The target is UPF0235 protein VMP03_15980, from bacteria.

Target sequence: MAGEGVWRVGGDLLLDVRLTPRADRDRIDGPSTLSDDATVLAVRVRAVPEDGKANAALTMLLAKALGLPKSRVTLETGATQRRKTLRIADADDAVEAAVRALLAR

Starting nanobody, numbered sequentially like the target: QVQLVESGGGSVQPGESLRLSCQASGRLFRFLTMAWYRQAPGKQRELVARISTSGSTTYGDSAWGRFTISRDNTRNTVYLQMTSLNVEDTAVYYCNGEFRPPGDPDLVVQYWGRGTQVTVSS

The predicted pose of the binder on its target:
Amino acid sequence: MAGEGVWRVGGDLLLDVRLTPRADRDRIDGPSTLSDDATVLAVRVRAVPEDGKANAALTMLLAKALGLPKSRVTLETGATQRRKTLRIADADDAVEAAVRALLAR
Amino acid sequence: QVQLVESGGGSVQPGESLRLSCQASGRLFRFLTMAWYRQAPGKQRELVARISTSGSTTYGDSAWGRFTISRDNTRNTVYLQMTSLNVEDTAVYYCNGEFRPPGDPDLVVQYWGRGTQVTVSS
Repeated sequence: MAGEGVWRVGGDLLLDVRLTPRADRDRIDGPSTLSDDATVLAVRVRAVPEDGKANAALTMLLAKALGLPKSRVTLETGATQRRKTLRIADADDAVEAAVRALLAR
Repeated sequence: QVQLVESGGGSVQPGESLRLSCQASGRLFRFLTMAWYRQAPGKQRELVARISTSGSTTYGDSAWGRFTISRDNTRNTVYLQMTSLNVEDTAVYYCNGEFRPPGDPDLVVQYWGRGTQVTVSS
């Protein structure tokens, strides 16, 4: 369900994140509940927001955390917004369990 | 998610055998390291046996030589065959599954069953 922060579309997963750029480190912080009661994965990166650098750092950090090639994690929506949706291509049951574990921290 | 349901517990006399089963829901079973733990009243929970995704086994001191863990990935089930039971084996036996995705060493998920009682008494 979209309100849970992660949902399946065909063989892919979609994942809602809130990105904080210019942080002191790259970290996947865990679940956060937004003002509209939506659950997102809170993530911070050192990268600046300009020229897509924070977006690139976000997708790379998530791919690394899931043990996936960088190309399997792409930005679906929200290129200029803090709240973004990522697409995780060809996500099997193990990848889905890993994503849900991050959202359950 | 994974739910683990144990069965096969009960009351037996010393020297008898018992086989515990634990069935996992969902599609993750083949990715889990499975284990049996037990807890007797007033004691800490202790490892009885562990079986990796590839079938490699490890046994706790209390189980060595008497108990056998096995798994059947087609039935999403792990078993504990217990032989030569004695009074000290009386405990609640818990099924455990551990998922360690390869990309983040801090990301470890554990699943626990509700337990099944084994009572050994004459």

All structures and binding effects described here are inferred by computation, not observed in experiments.

What happens when the starting nanobody receives F31Y in CDR1 and D104I in CDR3?

Result: The variant is predicted to bind better and becomes the incumbent, the best design so far. The start has no reliable placement on the target. Now binder Tyr31 rests against target Asp93 and Ala94 on one helix, while binder Ile104 reaches target Ala65 on another helix, along with Leu102. Isoleucine plausibly suits these nonpolar neighbors better than a charged aspartate, though either mutation could be responsible.

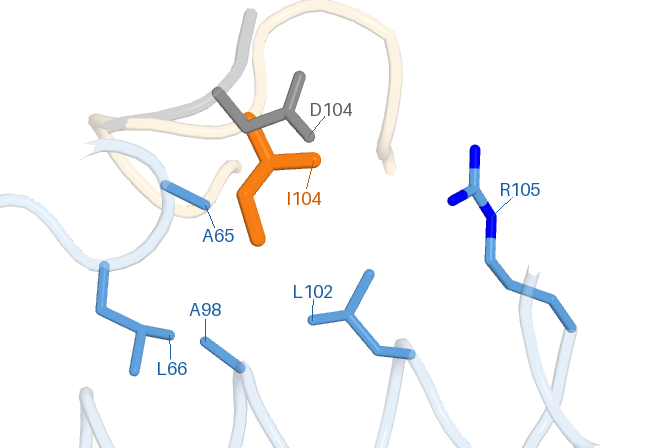
D104I near target Ala65, Leu66, Ala98, Leu102 and Arg105, with the old side chain gray, the new one orange and target residues blue. Each close-up shows one of several predicted models, with close polar atoms joined by dashes; the text counts only contacts that most of the models share.

How does the incumbent respond to Y31H in CDR1 and L107V in CDR3?

Result: The pair is predicted to diminish binding and is dropped. Binder Tyr31 lay against target Asp93 and Ala94, and binder Leu107 against target Ala101 and Leu102, but the variant cannot be placed with confidence. Both replacements are smaller and may cover the helix less well.

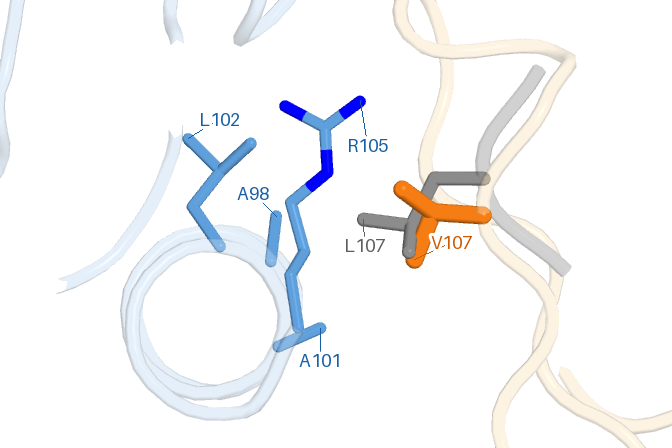
L107V beside target Ala98, Ala101, Leu102 and Arg105.

What if L107V is paired instead with R27K in CDR1?

Result: This variant is predicted to bind worse, so the incumbent stays. Binder Arg27 formed a salt bridge with target Asp93; lysine keeps the charge, yet no dependable pose emerges. L107V is common to both setbacks, which casts suspicion on the shorter valine without isolating it.

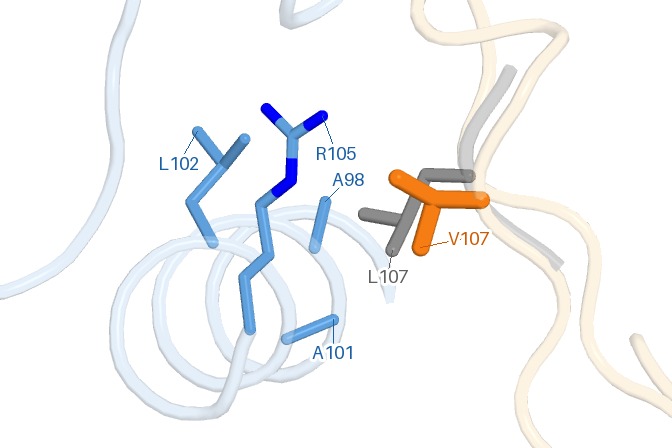
L107V with target Ala98, Ala101, Leu102 and Arg105 around it.

What do P101F and G103A, both in CDR3, do to the incumbent?

Result: They are predicted to boost binding, and both are carried forward. Binder Pro101 touched target Ala98, whereas the larger Phe101 also reaches Leu102. Binder Gly103 had a backbone-to-backbone hydrogen bond with target Ala65; Ala103 leans on Lys64 instead.

The pose also shifts. Binder Tyr31 gains target Ala97, binder Phe99 gains target Ala101, and binder Ile104 gains target Lys64. Binder Arg27 and Tyr31 stop packing against target Asp93, and binder Phe99 leaves target Ala94. The benefit may come from this overall reseating as much as from either side chain.

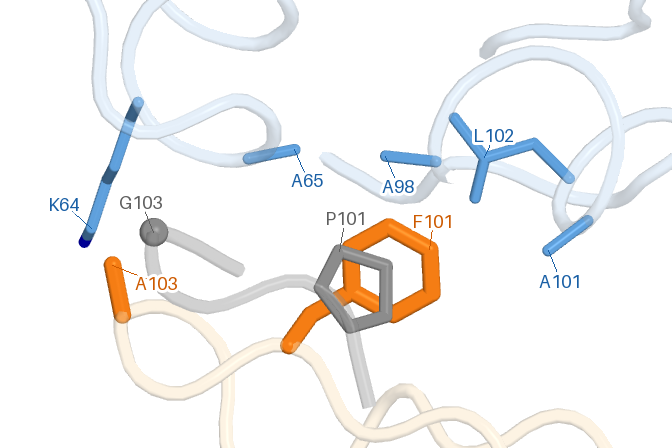
P101F and G103A with target Lys64, Ala65, Ala98, Ala101 and Leu102, the old binder superimposed on the new pose.

What follows from Y31F and I104D, which restore the starting residues at those positions?

Result: The combination is predicted to be severely damaging and is set aside. Binder Tyr31 covered target Ala94 and Ala97, and binder Ile104 covered target Lys64 and Ala65; now the pose is uncertain. Aspartate might have been expected to pair with the lysine, but the outcome hints that nonpolar contact matters more here. The missing tyrosine hydroxyl may also contribute.

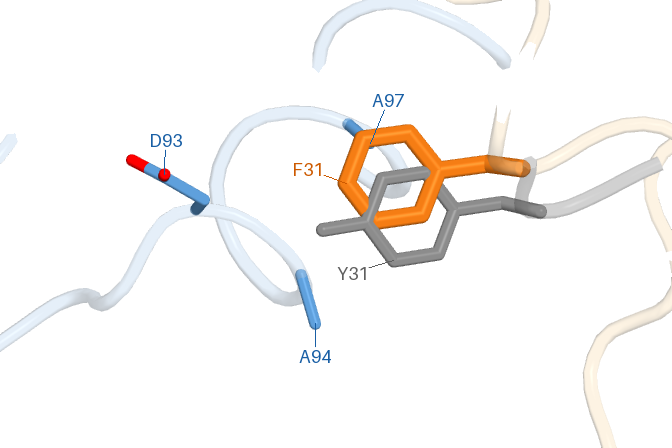
Y31F next to target Asp93, Ala94 and Ala97.

How do Y31W in CDR1 and V109A in CDR3 fare?

Result: They are predicted to be advantageous, giving a new incumbent. Binder Trp31 keeps the tyrosine's contacts with target Ala94 and Ala97 and adds Asp93. Binder Ala109 meets target Ala101 and Arg105, as the valine did. Elsewhere, binder Leu28 gains target Arg100, and binder Tyr111 forms a hydrogen bond to the backbone of target Ala101. A broader ring may cover more helix, and a smaller residue at 109 may allow a closer approach, but the credit cannot be divided.

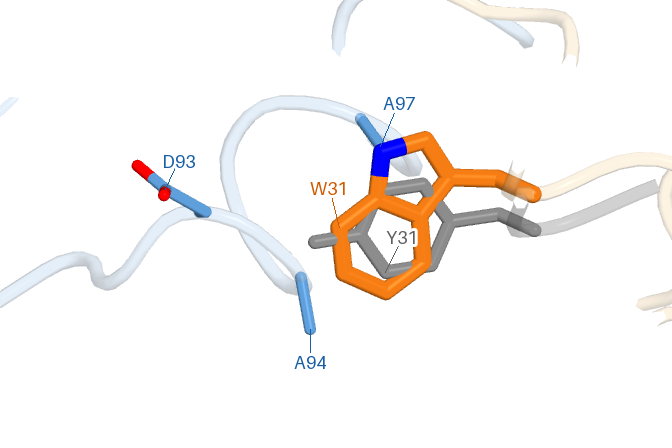
Y31W alongside target Asp93, Ala94 and Ala97.

What is the effect of Y111F alone, which removes a hydroxyl in CDR3?

Result: The mutation is predicted to be helpful and joins the incumbent. Binder Phe111 still sits against target Ala104, but loses the tyrosine's hydrogen bond to the backbone of target Ala101. A hydrogen bond need not be a net gain, since a polar group must give up water to form it, and that may explain the preference for a plain ring.

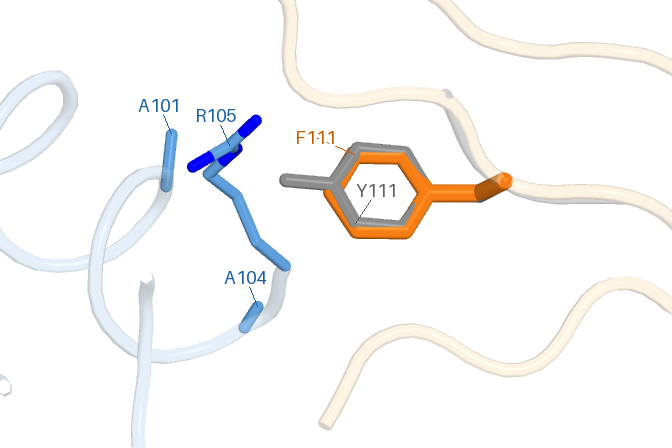
Y111F near target Ala101, Ala104 and Arg105.

Where do the neighboring CDR3 mutations V108D and A109Q lead?

Result: The variant is predicted to bind far worse and is discarded. The backbone of binder Val108 was hydrogen-bonded to target Arg105, whereas Asp108 makes no lasting contact. Binder Gln109 keeps target Arg105 but loses Ala101. CDR1 is affected too: binder Leu28 trades target Ala97, Arg100 and Ala101 for Ala104, and binder Trp31 picks up target Glu96 and Arg100. The polar replacements seem to disturb the fit well beyond their own positions.

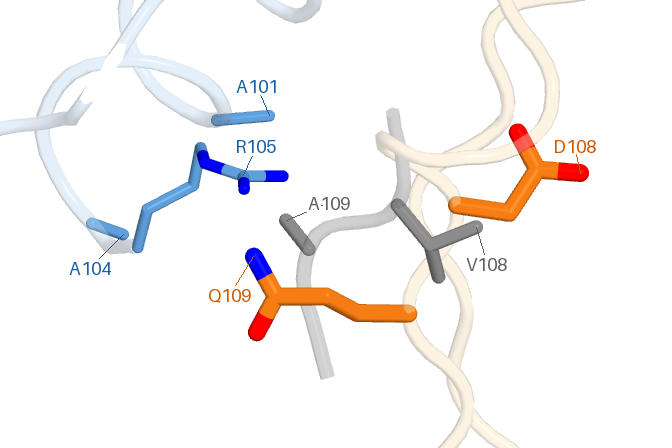
A109Q and V108D with target Ala101, Ala104 and Arg105.

What comes of W31D in CDR1 together with F99L in CDR3?

Result: These mutations are predicted to be very harmful, and neither is kept. Binder Trp31 spanned target Asp93, Ala94 and Ala97, and binder Phe99 spanned target Ala97, Ala98 and Ala101. Without these rings, no convincing pose is found. Alanines leave a flat, nonpolar helix face that probably favors broad side chains, and an aspartate at 31 could also repel target Asp93.

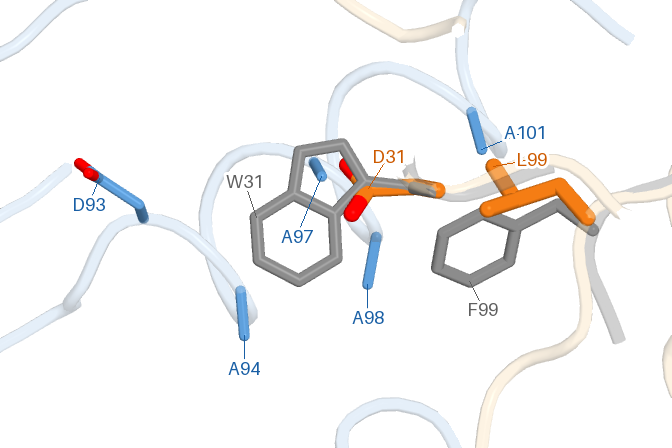
F99L and W31D with target Asp93, Ala94, Ala97, Ala98 and Ala101, the variant superimposed on the earlier design's pose.

And how about L28D in CDR1 with F99M in CDR3?

Result: Binding is predicted to diminish sharply, leaving the incumbent in place. Binder Leu28 lay across target Ala97, Arg100 and Ala101, sharing the alanines with binder Phe99. The variant has no trustworthy pose. Despite the nearby arginine, aspartate likely fits poorly over alanines, while flexible methionine may not replace a flat ring.

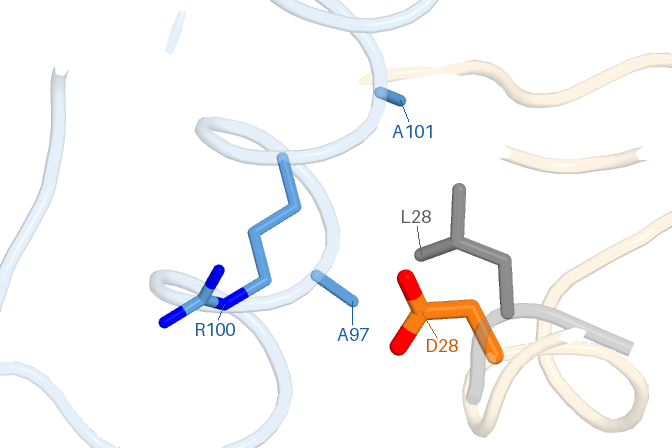
L28D with target Ala97, Arg100 and Ala101, the variant superimposed on the earlier design's pose.

What happens with the aromatic exchanges W31F and F111Y?

Result: They are predicted to be strongly damaging and are not retained. Yet binder Phe31 touches target Asp93, Ala94 and Ala97, just as tryptophan did. Binder Tyr111 keeps target Ala104 and regains its hydrogen bond to the target Ala101 backbone, and binder Arg30 adds a salt bridge with target Asp93. These contacts do not explain the decline. Tyrosine was already the less favored residue at 111, and the smaller ring at 31 may add to the cost.

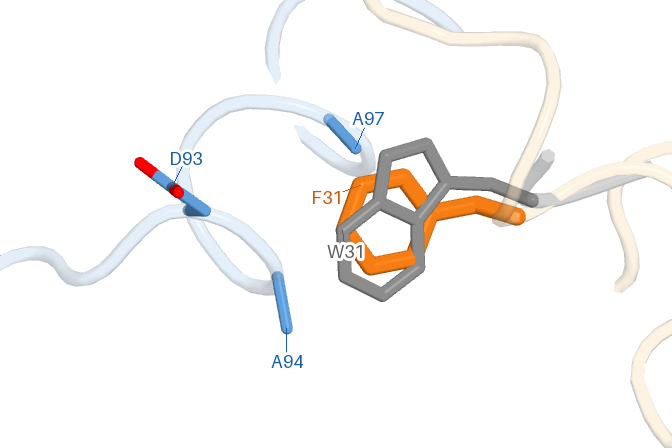
W31F beside target Asp93, Ala94 and Ala97.

What does the single CDR3 mutation L107F do?

Result: It is predicted to be highly harmful, so leucine stays. In the incumbent, binder Leu107 nestles among target Leu102, Arg105 and the strand residue Ile28. With phenylalanine, the binder can no longer be placed reliably. Both residues are hydrophobic, so shape is the likely issue: this spot appears to suit leucine but not a bulkier, rigid ring.

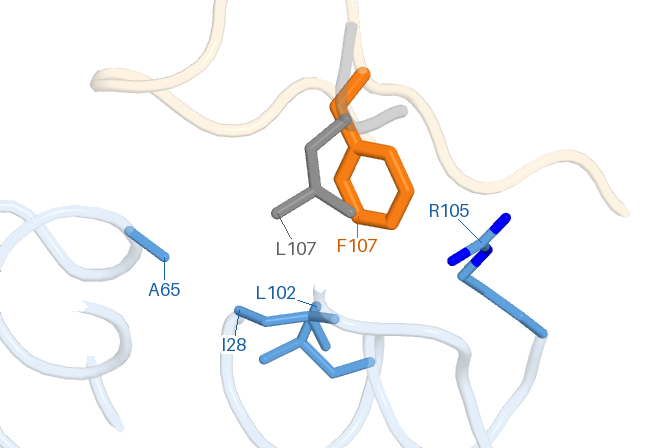
L107F among target Ile28, Ala65, Leu102 and Arg105.

What about L28S in CDR1 combined with L107G in CDR3?

Result: This variant is predicted to bind much worse and is dropped. Binder Leu28 covered target Ala97, Arg100 and Ala101, and binder Leu107 met target Ile28, Leu102 and Arg105. Serine and glycine offer little nonpolar surface in exchange, which probably explains why no clear pose remains.

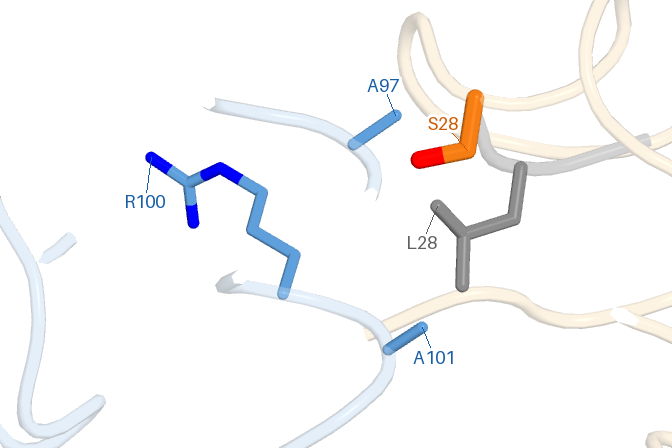
L28S near target Ala97, Arg100 and Ala101.

How do A103G and A109V, returning two CDR3 positions to their starting residues, compare with the incumbent?

Result: They are predicted to diminish binding, and both alanines stay. Binder Ala103 rested on target Lys64, while Gly103 only grazes Lys64 and Ala65. Binder Val109 keeps target Arg105 but loses Ala101. In addition, binder Leu107 loses target Ile28 and Arg105, and binder Val108 loses its backbone hydrogen bond to that arginine. Glycine's flexibility, valine's bulk, or both may loosen the loop.

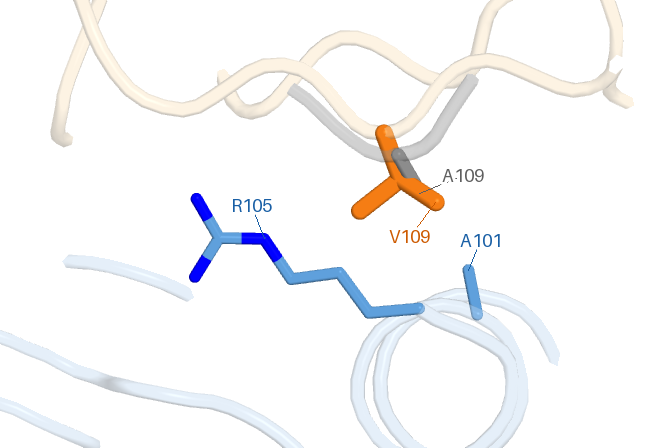
A109V next to target Ala101 and Arg105.

What is the outcome of F99N and A109D, both in CDR3?

Result: The pair is predicted to be very damaging and is left behind. Binder Phe99 lay over target Ala97, Ala98 and Ala101, and binder Ala109 over target Ala101 and Arg105. The variant's placement is uncertain, plausibly because both mutations bring polar groups to a nonpolar face.

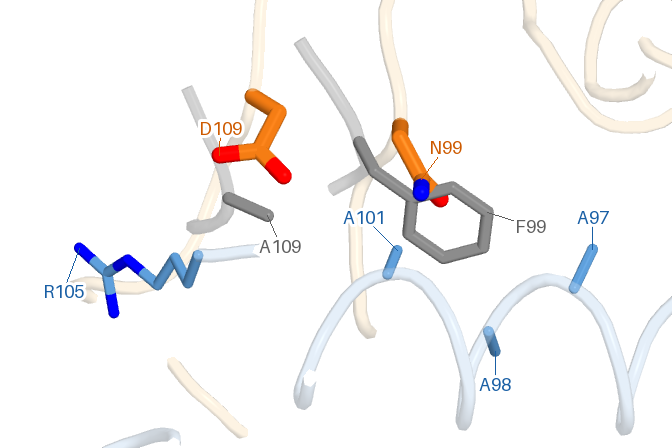
F99N and A109D with target Ala97, Ala98, Ala101 and Arg105.

How does CDR3 take I104V together with A109E?

Result: Binding is predicted to be far worse, and the incumbent stands. Binder Ile104 met target Lys64 and Ala65, and binder Ala109 met target Ala101 and Arg105; the variant lacks a credible pose. Valine shortens the reach of position 104, while glutamate adds bulk and charge at 109. As in the previous variant, an acid near target Arg105 brings no evident rescue.

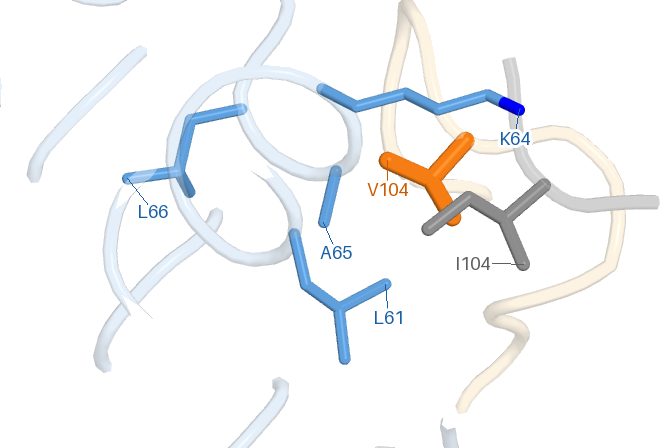
I104V with target Leu61, Lys64, Ala65 and Leu66, the variant superimposed on the earlier design's pose.

What does V108H in CDR3 do by itself?

Result: It is predicted to be tolerated, with essentially unchanged binding, so the incumbent keeps its valine. Binder His108 makes the same backbone hydrogen bond to target Arg105. A main-chain contact can accommodate different side chains, although the bond did disappear when Asp108 arrived with Gln109.

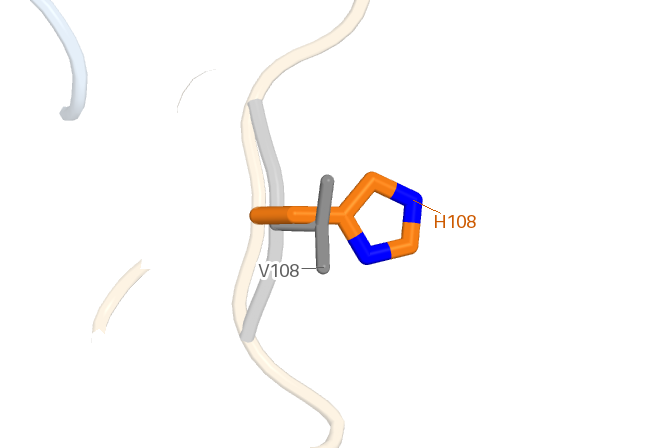
V108H, with no target residue close enough to be drawn.

The best design overall is the incumbent established by Y111F. It differs from the start by F31W, P101F, G103A, D104I, V109A and Y111F, has a confidently modelled interface, and is predicted to bind far better.

Final sequence: QVQLVESGGGSVQPGESLRLSCQASGRLFRWLTMAWYRQAPGKQRELVARISTSGSTTYGDSAWGRFTISRDNTRNTVYLQMTSLNVEDTAVYYCNGEFRFPAIPDLVAQFWGRGTQVTVSS

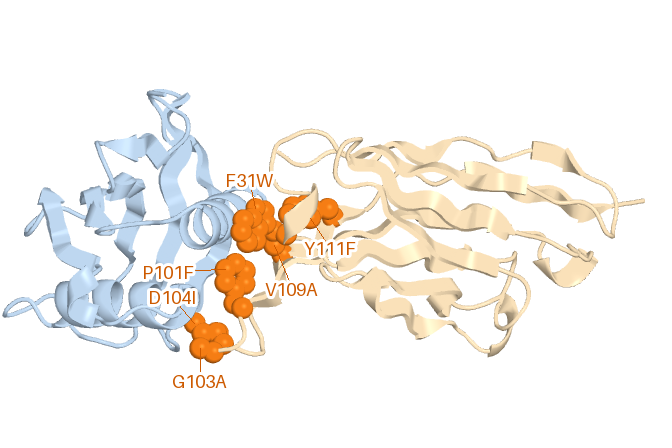
The whole final complex, with the target pale blue, the binder pale orange and side chains that differ from the start as orange spheres.

For this target, the predictions favor nonpolar coverage of the alanine-rich helix from Asp93 to Ala104. On the binder, that means tryptophan at 31, leucine at 28 and phenylalanine at 99, 101 and 111. Binder Ala103 and Ile104 extend the interface to the helix carrying target Lys64 and Ala65. Binder position 107 favors leucine, against target Ile28, Leu102 and Arg105, and position 109 favors a small alanine. Binder position 108 contributes through its backbone and accepts valine or histidine.

The predictions argue against shrinking the large nonpolar side chains, placing phenylalanine at binder position 107, or restoring the hydroxyl at 111. They also disfavor acidic residues at binder positions 28, 31, 104, 108 and 109, even near the target's lysine and arginines. Most of these preferences come from paired mutations, so those at 107 and 111, which single mutations tested, are the best supported.